# Designing a nanobody against a putative DNA-binding protein

The surface this nanobody covers is made mostly of β-strands, with a few loop residues alongside. It mixes hydrophobic side chains with polar and acidic ones, and belongs to a putative DNA-binding protein, or possibly one domain of it.

Target sequence: MIKLTTELQPGKIFYHVCGVNRTETKAGEITRYIVASGTHDVELGMLGVYSRKSPFFNVICEYENYHGEIDSYSSERSAHDMGVFKPGEKRSVHNLNRGFWTREEAEQFIKELQENKFSDPDDQAFADGLTPAEDFRRQQEFMDSYLDSCDYDYYDFDDGEK

Starting nanobody: QVQLVETGGGLVQAGGSLRLSCATSGFTISNRWMGWYRQAPGKERELVASIYSEDLISYADSVKGRFTISRDNAKNTISLEMNSLKPDDTAVYYCNIISIFDGDDKNWGQGTQVTVSS

Folding the sequences together gives this model.
């Protein structure tokens, strides 16, 4: 279910689970996005010092505003942050974020996060490399370092999550 | 109440052009993702073009370079300029909101028939 980059078709809905707080993630924390583009490469890093290309794509997030009206925003999102990886790519060490084509798959992944037992062996291997204290500490250290490294995967200010 | 009215279809020779128009009411199109769909007999409705902003436009591979979607927020209209038409483009064309909440099965208009003769 991590095939978004090969099957990204505008208009398709996907279900995103943020795995940052694995033991507290709940089924109600599924974010729905609409695919709005295929992938494109974005150069990340400081010019003249560090640069790499990372795949990004556009999504639309809809929400009901305080008047009960449907509103939306667009966001350019890192494919890797949405849990989309090419064959042979190493997962991001800072998260267990995943996108799924069905709500049922996203709910199953929430169970896996809560139980710390994953059907995907790559997810299991990443999770096995962390203790609760190390996970929290690495996330904090990565956040601080990430802001200094200019890695775009984390700096998406258009995410504007409520 | 959301309403969508498609116009501009007709019979055209292969290689010809048509311009479809979609009049919308009951919502503001400027902050909604809008699309043109088509449905040939016996086939599923398919998205052929979409527009969220001038910087966020998409096309199905089968129509890239031939079709152009545009939006006029002041008139609450969405348009589809169709050039180099092929018999395979023959279908009923619909516009709609692309939405989790209020798309798909809720707001479809009657559509406009496009028939491309060889």
């Amino acid at each position: 279910m991590i095939k978004l980059t090969t099957e990204l078709q505008p208009g398709k809905i996907f279900y995103h689970v943020c795995g940052v707080n694995r033991t507290e993630t709940k089924a109600g924390e599924i974010t729905r996005y609409i695919v709005a583009s295929g992938t494109h490469d974005v150069e990340l890093g400081m010019l003249g010092v560090y640069s790499r290309k990372s795949p990004f794509f556009n999504v639309i997030c809809e929400y009901e505003n305080y008047h009960g009206e449907i509103d939306s925003y667009s966001s350019e999102r890192s494919a890797h942050d949405m849990g989309v990886f090419k064959p042979g790519e190493k997962r991001s060490v800072h998260n267990l974020n995943r996108g799924f084509w069905t709500r049922e798959e996203a709910e199953q992944f929430i169970k896996e996060l809560q139980e710390n037992k994953f059907s995907d062996p790559d997810d299991q291997a990443f999770a096995d490399g962390l203790t609760p204290a190390e996970d929290f500490r690495r996330q904090q250290e990565f956040m601080d370092s990430y802001l200094d490294s200019c890695d775009y995967d984390y700096y998406d200010f258009d995410d504007g999550e409520k | 109440q959301v309403q969508l009215v498609e116009t501009g279809g007709g019979l055209v020779q292969a290689g010809g052009s048509l311009r479809l128009s979609c009049a919308t009411s009951g919502f503001t199109i400027s902050n909604r993702w809008m699309g043109w769909y088509r449905q040939a007999p016996g086939k599923e409705r398919e998205l052929v073009a979409s527009i969220y902003s001038e910087d966020l436009i998409s096309y199905a591979d089968s129509v890239k370079g031939r079709f152009t979607i545009s939006r006029d927020n002041a008139k609450n209209t969405i348009s589809l300029e169709m050039n180099s038409l092929k018999p395979d483009d023959t279908a009923v064309y619909y516009c709609n909101i692309i939405s989790i909440f209020d798309g798909d099965d809720k707001n479809w208009g009657q559509g406009t028939q496009v028939t491309v003769s060889s």

Residues are numbered sequentially along each chain, without an antibody numbering scheme. Nothing here is measured: every structure and binding outcome is a computational prediction. All changes are made in the binder, and each trial is built on and compared with the current lead, the best design so far.

## Around the target's E62 and I70

Would you expect R32I, L56Y and F101W together to help the binder engage the target? No, they are predicted to hinder it severely. In the starting design, binder R32 forms a salt bridge with target E62, L56 rests on target A36 and N58, and F101 lies against target E62, Y63 and I70. The variant has no reliable pose, and no single change can be blamed.

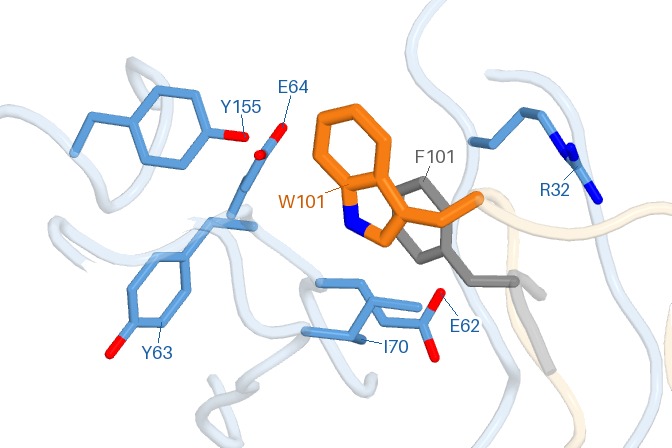
F101W near target E62, Y63 and I70, with the old side chain in gray, the new one in orange and target residues in blue. These views use one predicted model apiece and draw its polar contacts as dashes; the text follows the consensus of the predictions, so the two can differ.

Is it correct to say that R32Y alone outperforms the current lead? No, it is predicted to underperform. This CDR1 arginine both pairs with target E62 and leans on target I70. Tyrosine cannot supply the positive charge, which may be the problem, although its placement is too uncertain to tell.

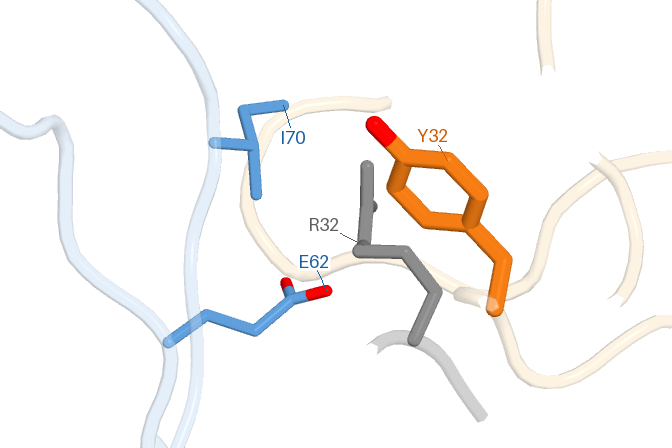
R32Y beside target E62 and I70.

## The target loops at P10 and A36

Will I29F, S58N and G103N let the binder engage more strongly? Yes, more strongly, by prediction, and all three are carried forward. In CDR2, the asparagine at 58 keeps serine's contact with target P10 and adds a hydrogen bond to the backbone of target A36. Positions 29 and 103 make no lasting contact before or after. The new bond is a plausible cause, but it is not tested alone.

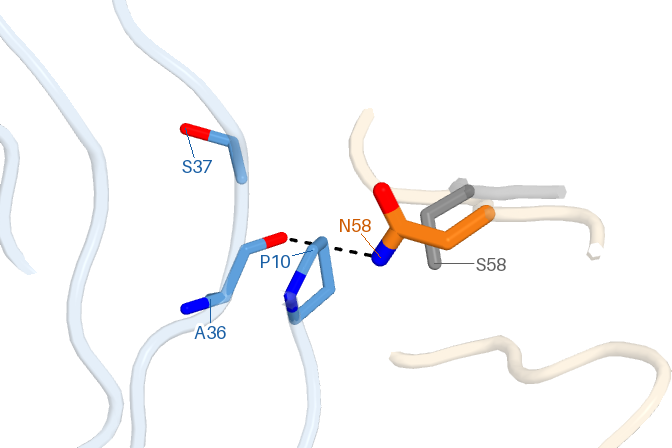
S58N next to target P10, A36 and S37.

How would you characterise the effect of N58D? Predicted binding is impaired. The binder's aspartate still touches target P10, but the bond to the A36 backbone disappears. Asparagine's amide can donate a hydrogen bond and a carboxylate cannot, which suggests that a donor is useful here.

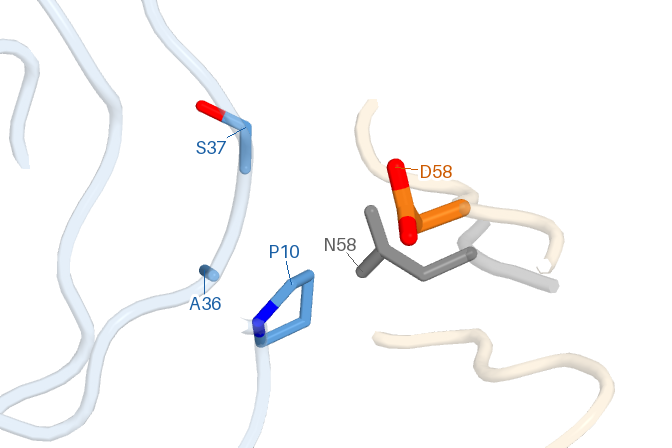
N58D with target P10, A36 and S37.

## Across the target's strands

Would you expect R32W, Y52V and L56M together to help? No, they should greatly hinder predicted engagement. They remove the binder's salt-bridging arginine, alter its contact residue at 56, and shrink Y52, a CDR2 residue that covers target I60, Y73 and S74 and hydrogen-bonds to S72. No dependable pose emerges to separate these effects.

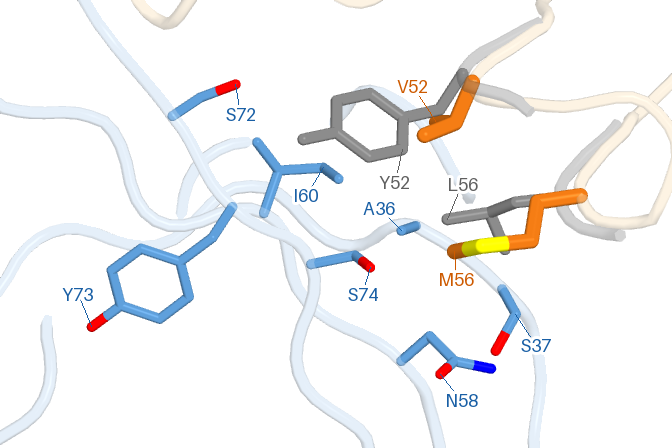
L56M and Y52V, laid onto the earlier design's pose, near target A36, N58, I60 and S72.

Does I98F outperform the current lead? No, it is predicted to fall far short. Binder I98, in CDR3, only grazes target G11, I34 and E62, so little direct contact is at stake. There may be no room for a ring, but with the variant's pose unresolved, the contacts do not explain the loss.

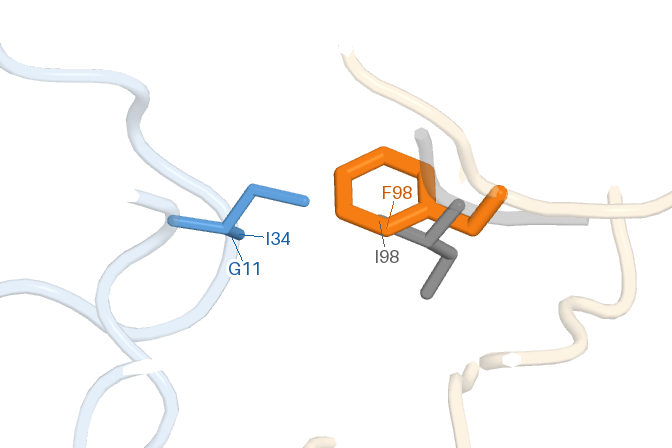
I98F near target G11 and I34.

Will Y52E let the binder engage more strongly? No, much less strongly in the prediction, which yields no trustworthy pose. The binder gives up a ring that spans target I60, Y73 and S74. A flexible, charged glutamate is probably a poor cover for that partly hydrophobic patch.

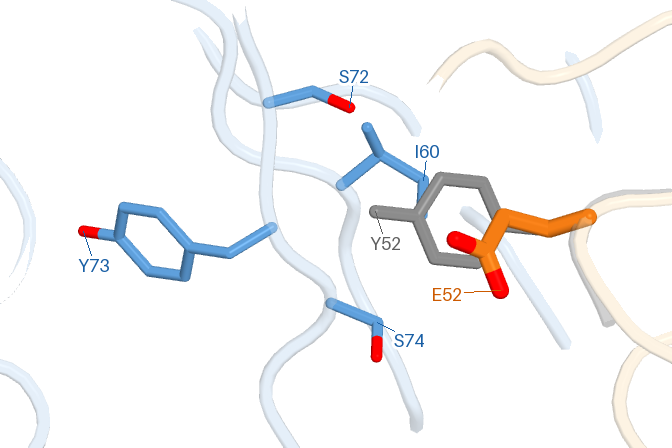
Y52E, laid onto the earlier design's pose, with target I60, S72, Y73 and S74.

What is the binding outcome of Y52N? Predicted binding is badly impaired, again without a settled pose. Asparagine is neutral and can form hydrogen bonds, so added charge cannot be the whole story at binder position 52. Losing tyrosine's broad ring and long reach to target S72 fits all three replacements.

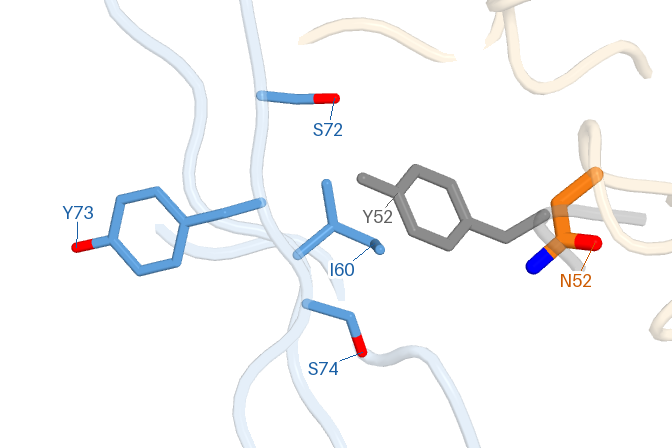
Y52N facing target I60, S72, Y73 and S74.

Would you expect R32F to help the binder engage? No, it is predicted to hinder engagement greatly. Phenylalanine could in principle lie against target I70, but it cannot pair with target E62, and the complex is not reliably placed. As with tyrosine, the missing charge is a likely cause.

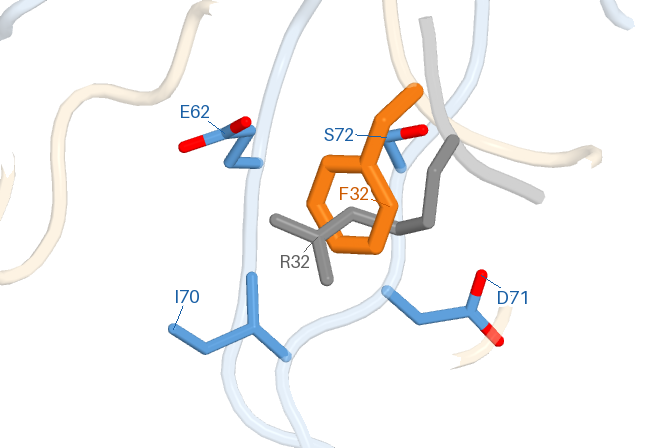
R32F near target E62, I70, D71 and S72.

Is it correct that N31D, I98F and F101L together outperform the current lead? No, they are predicted to do far worse, with no credible pose. Binder N31 hydrogen-bonds to target D71, so an aspartate would bring like charges together, while leucine removes the ring lying on target Y63 and I70. However, I98F is very damaging alone, so the other two cannot be judged.

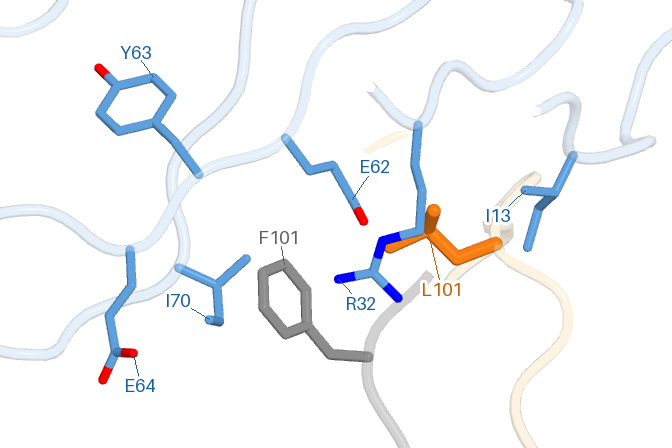
F101L, laid onto the earlier design's pose, near target E62, Y63 and I70.

## The patch at the target's A36 and I60

Will L56F let the binder engage more strongly? Yes, it is predicted to, and it joins the current lead. The ring keeps leucine's contacts with target A36 and N58 and extends to S74, which binder Y52 stops touching. Wider coverage from this CDR2 position may account for the gain.

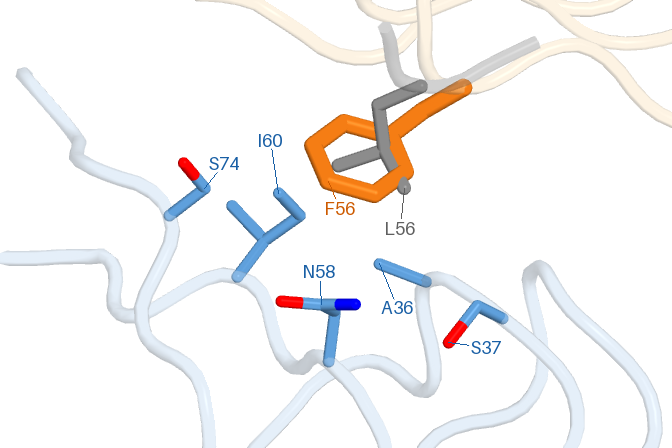
L56F among target A36, N58, I60 and S74.

How would you characterise the effect of W33L? Predicted binding improves, and the leucine is carried forward. In the binder's CDR1, tryptophan touches target G11, A36 and I60, whereas leucine touches only I60. Lost contacts do not explain a gain; perhaps the smaller side chain lets its neighbours settle more comfortably.

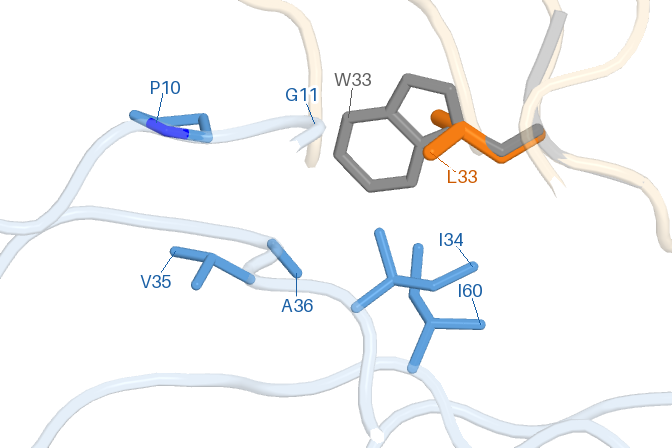
W33L near target G11, A36 and I60.

Would you expect F56T, N58D and F101M together to help? No, predicted engagement suffers greatly. Binder T56 keeps only target N58, while Y52 regains S74 and a bond to the S72 backbone. Binder D58 trades its bond to the backbone of target A36 for one to G38, and M101 bonds to target E62 through its backbone but loses Y63. Only N58D is known to lower the prediction alone, though reduced hydrophobic cover may add to the cost.

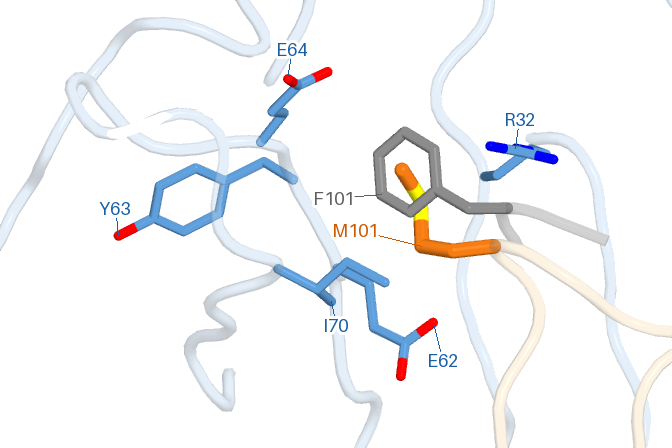
F101M near target E62, Y63 and I70.

## CDR3 and the surrounding loops

Does the variant with N31I, F56T and S99A outperform the current lead? No, it is predicted to underperform by a wide margin. Binder positions 31 and 99 lose their hydrogen bonds to target D71 and E62, gaining only packing contacts, and T56 hardly reaches the target. The unchanged binder I100 also comes away from target I13, R32 and I34. With so much disturbed, no one change stands out as the cause.

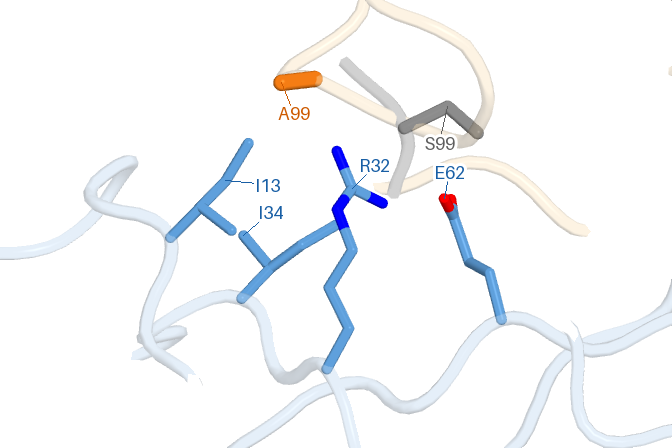
S99A with target I13, R32, I34 and E62.

Will L33M, I98L and I100E let the binder engage more strongly? No, far less strongly, as modelled. Binder M33 shifts from target I60 to I34, and L98 keeps the contact with G11. Binder E100 retains target I13 and bonds to Y15, but loses isoleucine's packing on target R32, I34 and E62 and both its backbone bonds. A charge on this largely hydrophobic spot is the likeliest culprit, though it is not isolated.

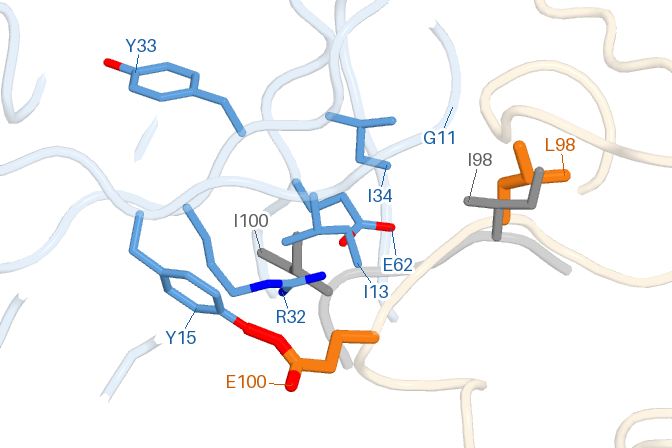
I100E and I98L near target G11, I13, Y15, R32, I34 and E62.

What is the binding outcome of D105E? Predicted binding is essentially unchanged, and the current lead keeps its aspartate. Neither side chain at this CDR3 position holds a contact with the target, and the charge is the same.

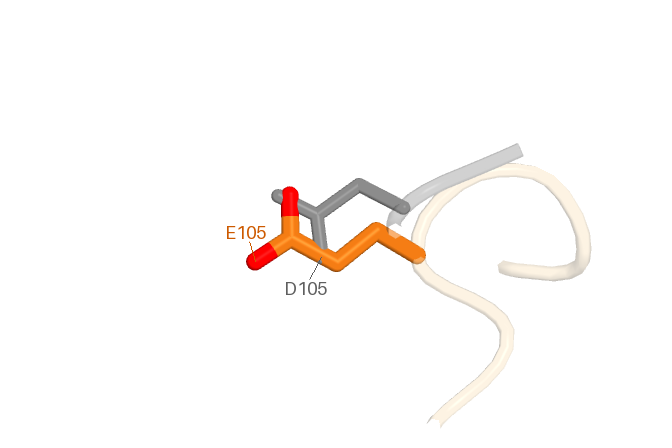
D105E, with no target residue close enough to be drawn.

Would you expect L33F, F56L and F101Y together to help? Yes, they are predicted to help, and all three are kept. Binder F33 adds target I34 and A36 to its contact with I60. Position 56 returns to leucine, and binder Y52 recovers target S74 and the bond to the S72 backbone. Binder Y101 loses target Y63 but gains a backbone bond to E62, while I100 picks up target Y33 and gives up its backbone bond to target R32 and its packing on E62. The gain belongs to the combination, so it does not show that leucine alone beats phenylalanine at 56.

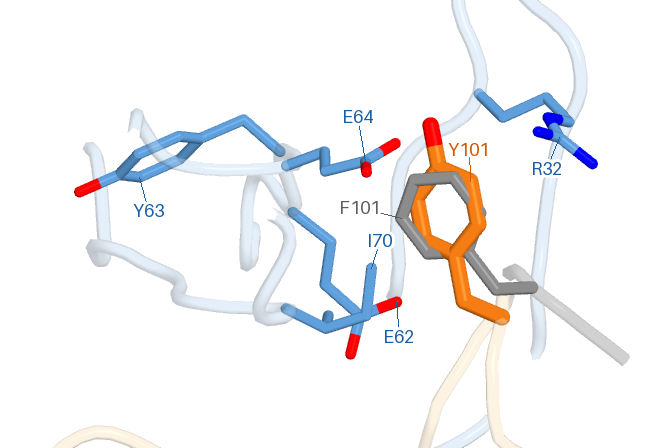
F101Y beside target E62, Y63 and I70.

Is it correct that S30Q, R32F and N58T together outperform the current lead? No, they are predicted to underperform. Binder F32 still lies on target I70 but has no salt bridge to E62. Binder T58 touches target P10 and S37 without bonding to A36, and position 30 stays out of contact. Both lost interactions echo earlier trials, though their shares cannot be separated.

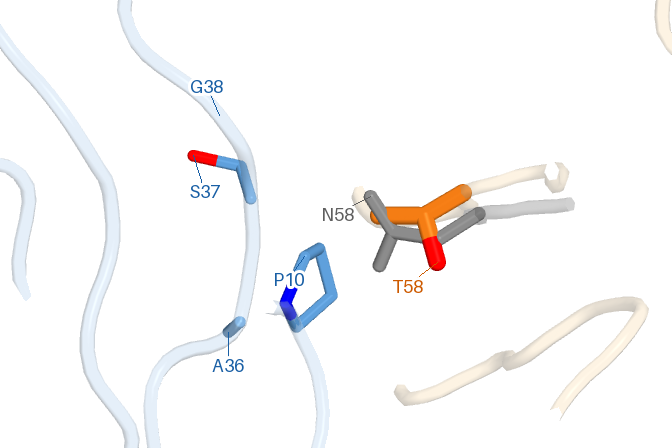
N58T next to target P10, A36, S37 and G38.

## What this target wants from a binder

The best design overall carries I29F, W33F, S58N, F101Y and G103N relative to the start. It is predicted to bind far better, with a confidently modelled interface.

Final nanobody: QVQLVETGGGLVQAGGSLRLSCATSGFTFSNRFMGWYRQAPGKERELVASIYSEDLINYADSVKGRFTISRDNAKNTISLEMNSLKPDDTAVYYCNIISIYDNDDKNWGQGTQVTVSS

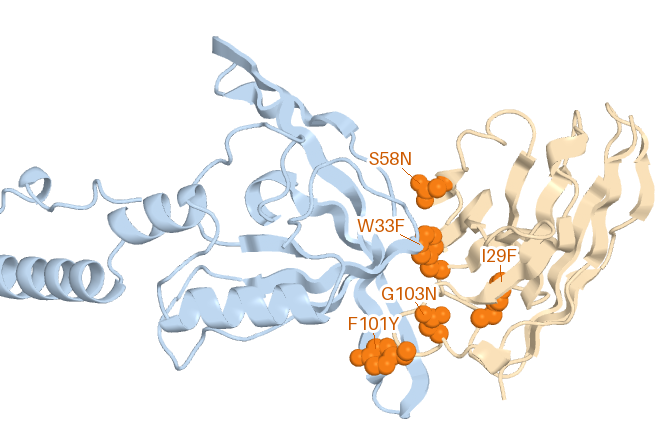
The final complex, with the target in pale blue, the binder in pale orange and side chains that differ from the start as orange spheres.

The predictions favor three binder residues most clearly: R32 to pair with target E62, Y52 to cover target I60, Y73 and S74, and N58 to hydrogen-bond to the backbone of target A36. They also favor a hydrophobic residue smaller than tryptophan at binder position 33, and leucine or phenylalanine at 56, depending on its neighbours.

In CDR3, the favored designs keep I98, S99 for its bond to target E62, I100 against target I13 and I34, and an aromatic ring at 101 over target I70. Support for the last three comes only from contacts and combined changes.

The predictions argue against aromatic replacements at binder 32, smaller polar or charged residues at 52, aspartate at 58 and phenylalanine at 98. Threonine at 56 and glutamate at 100 are also best avoided, though they appear only alongside other changes.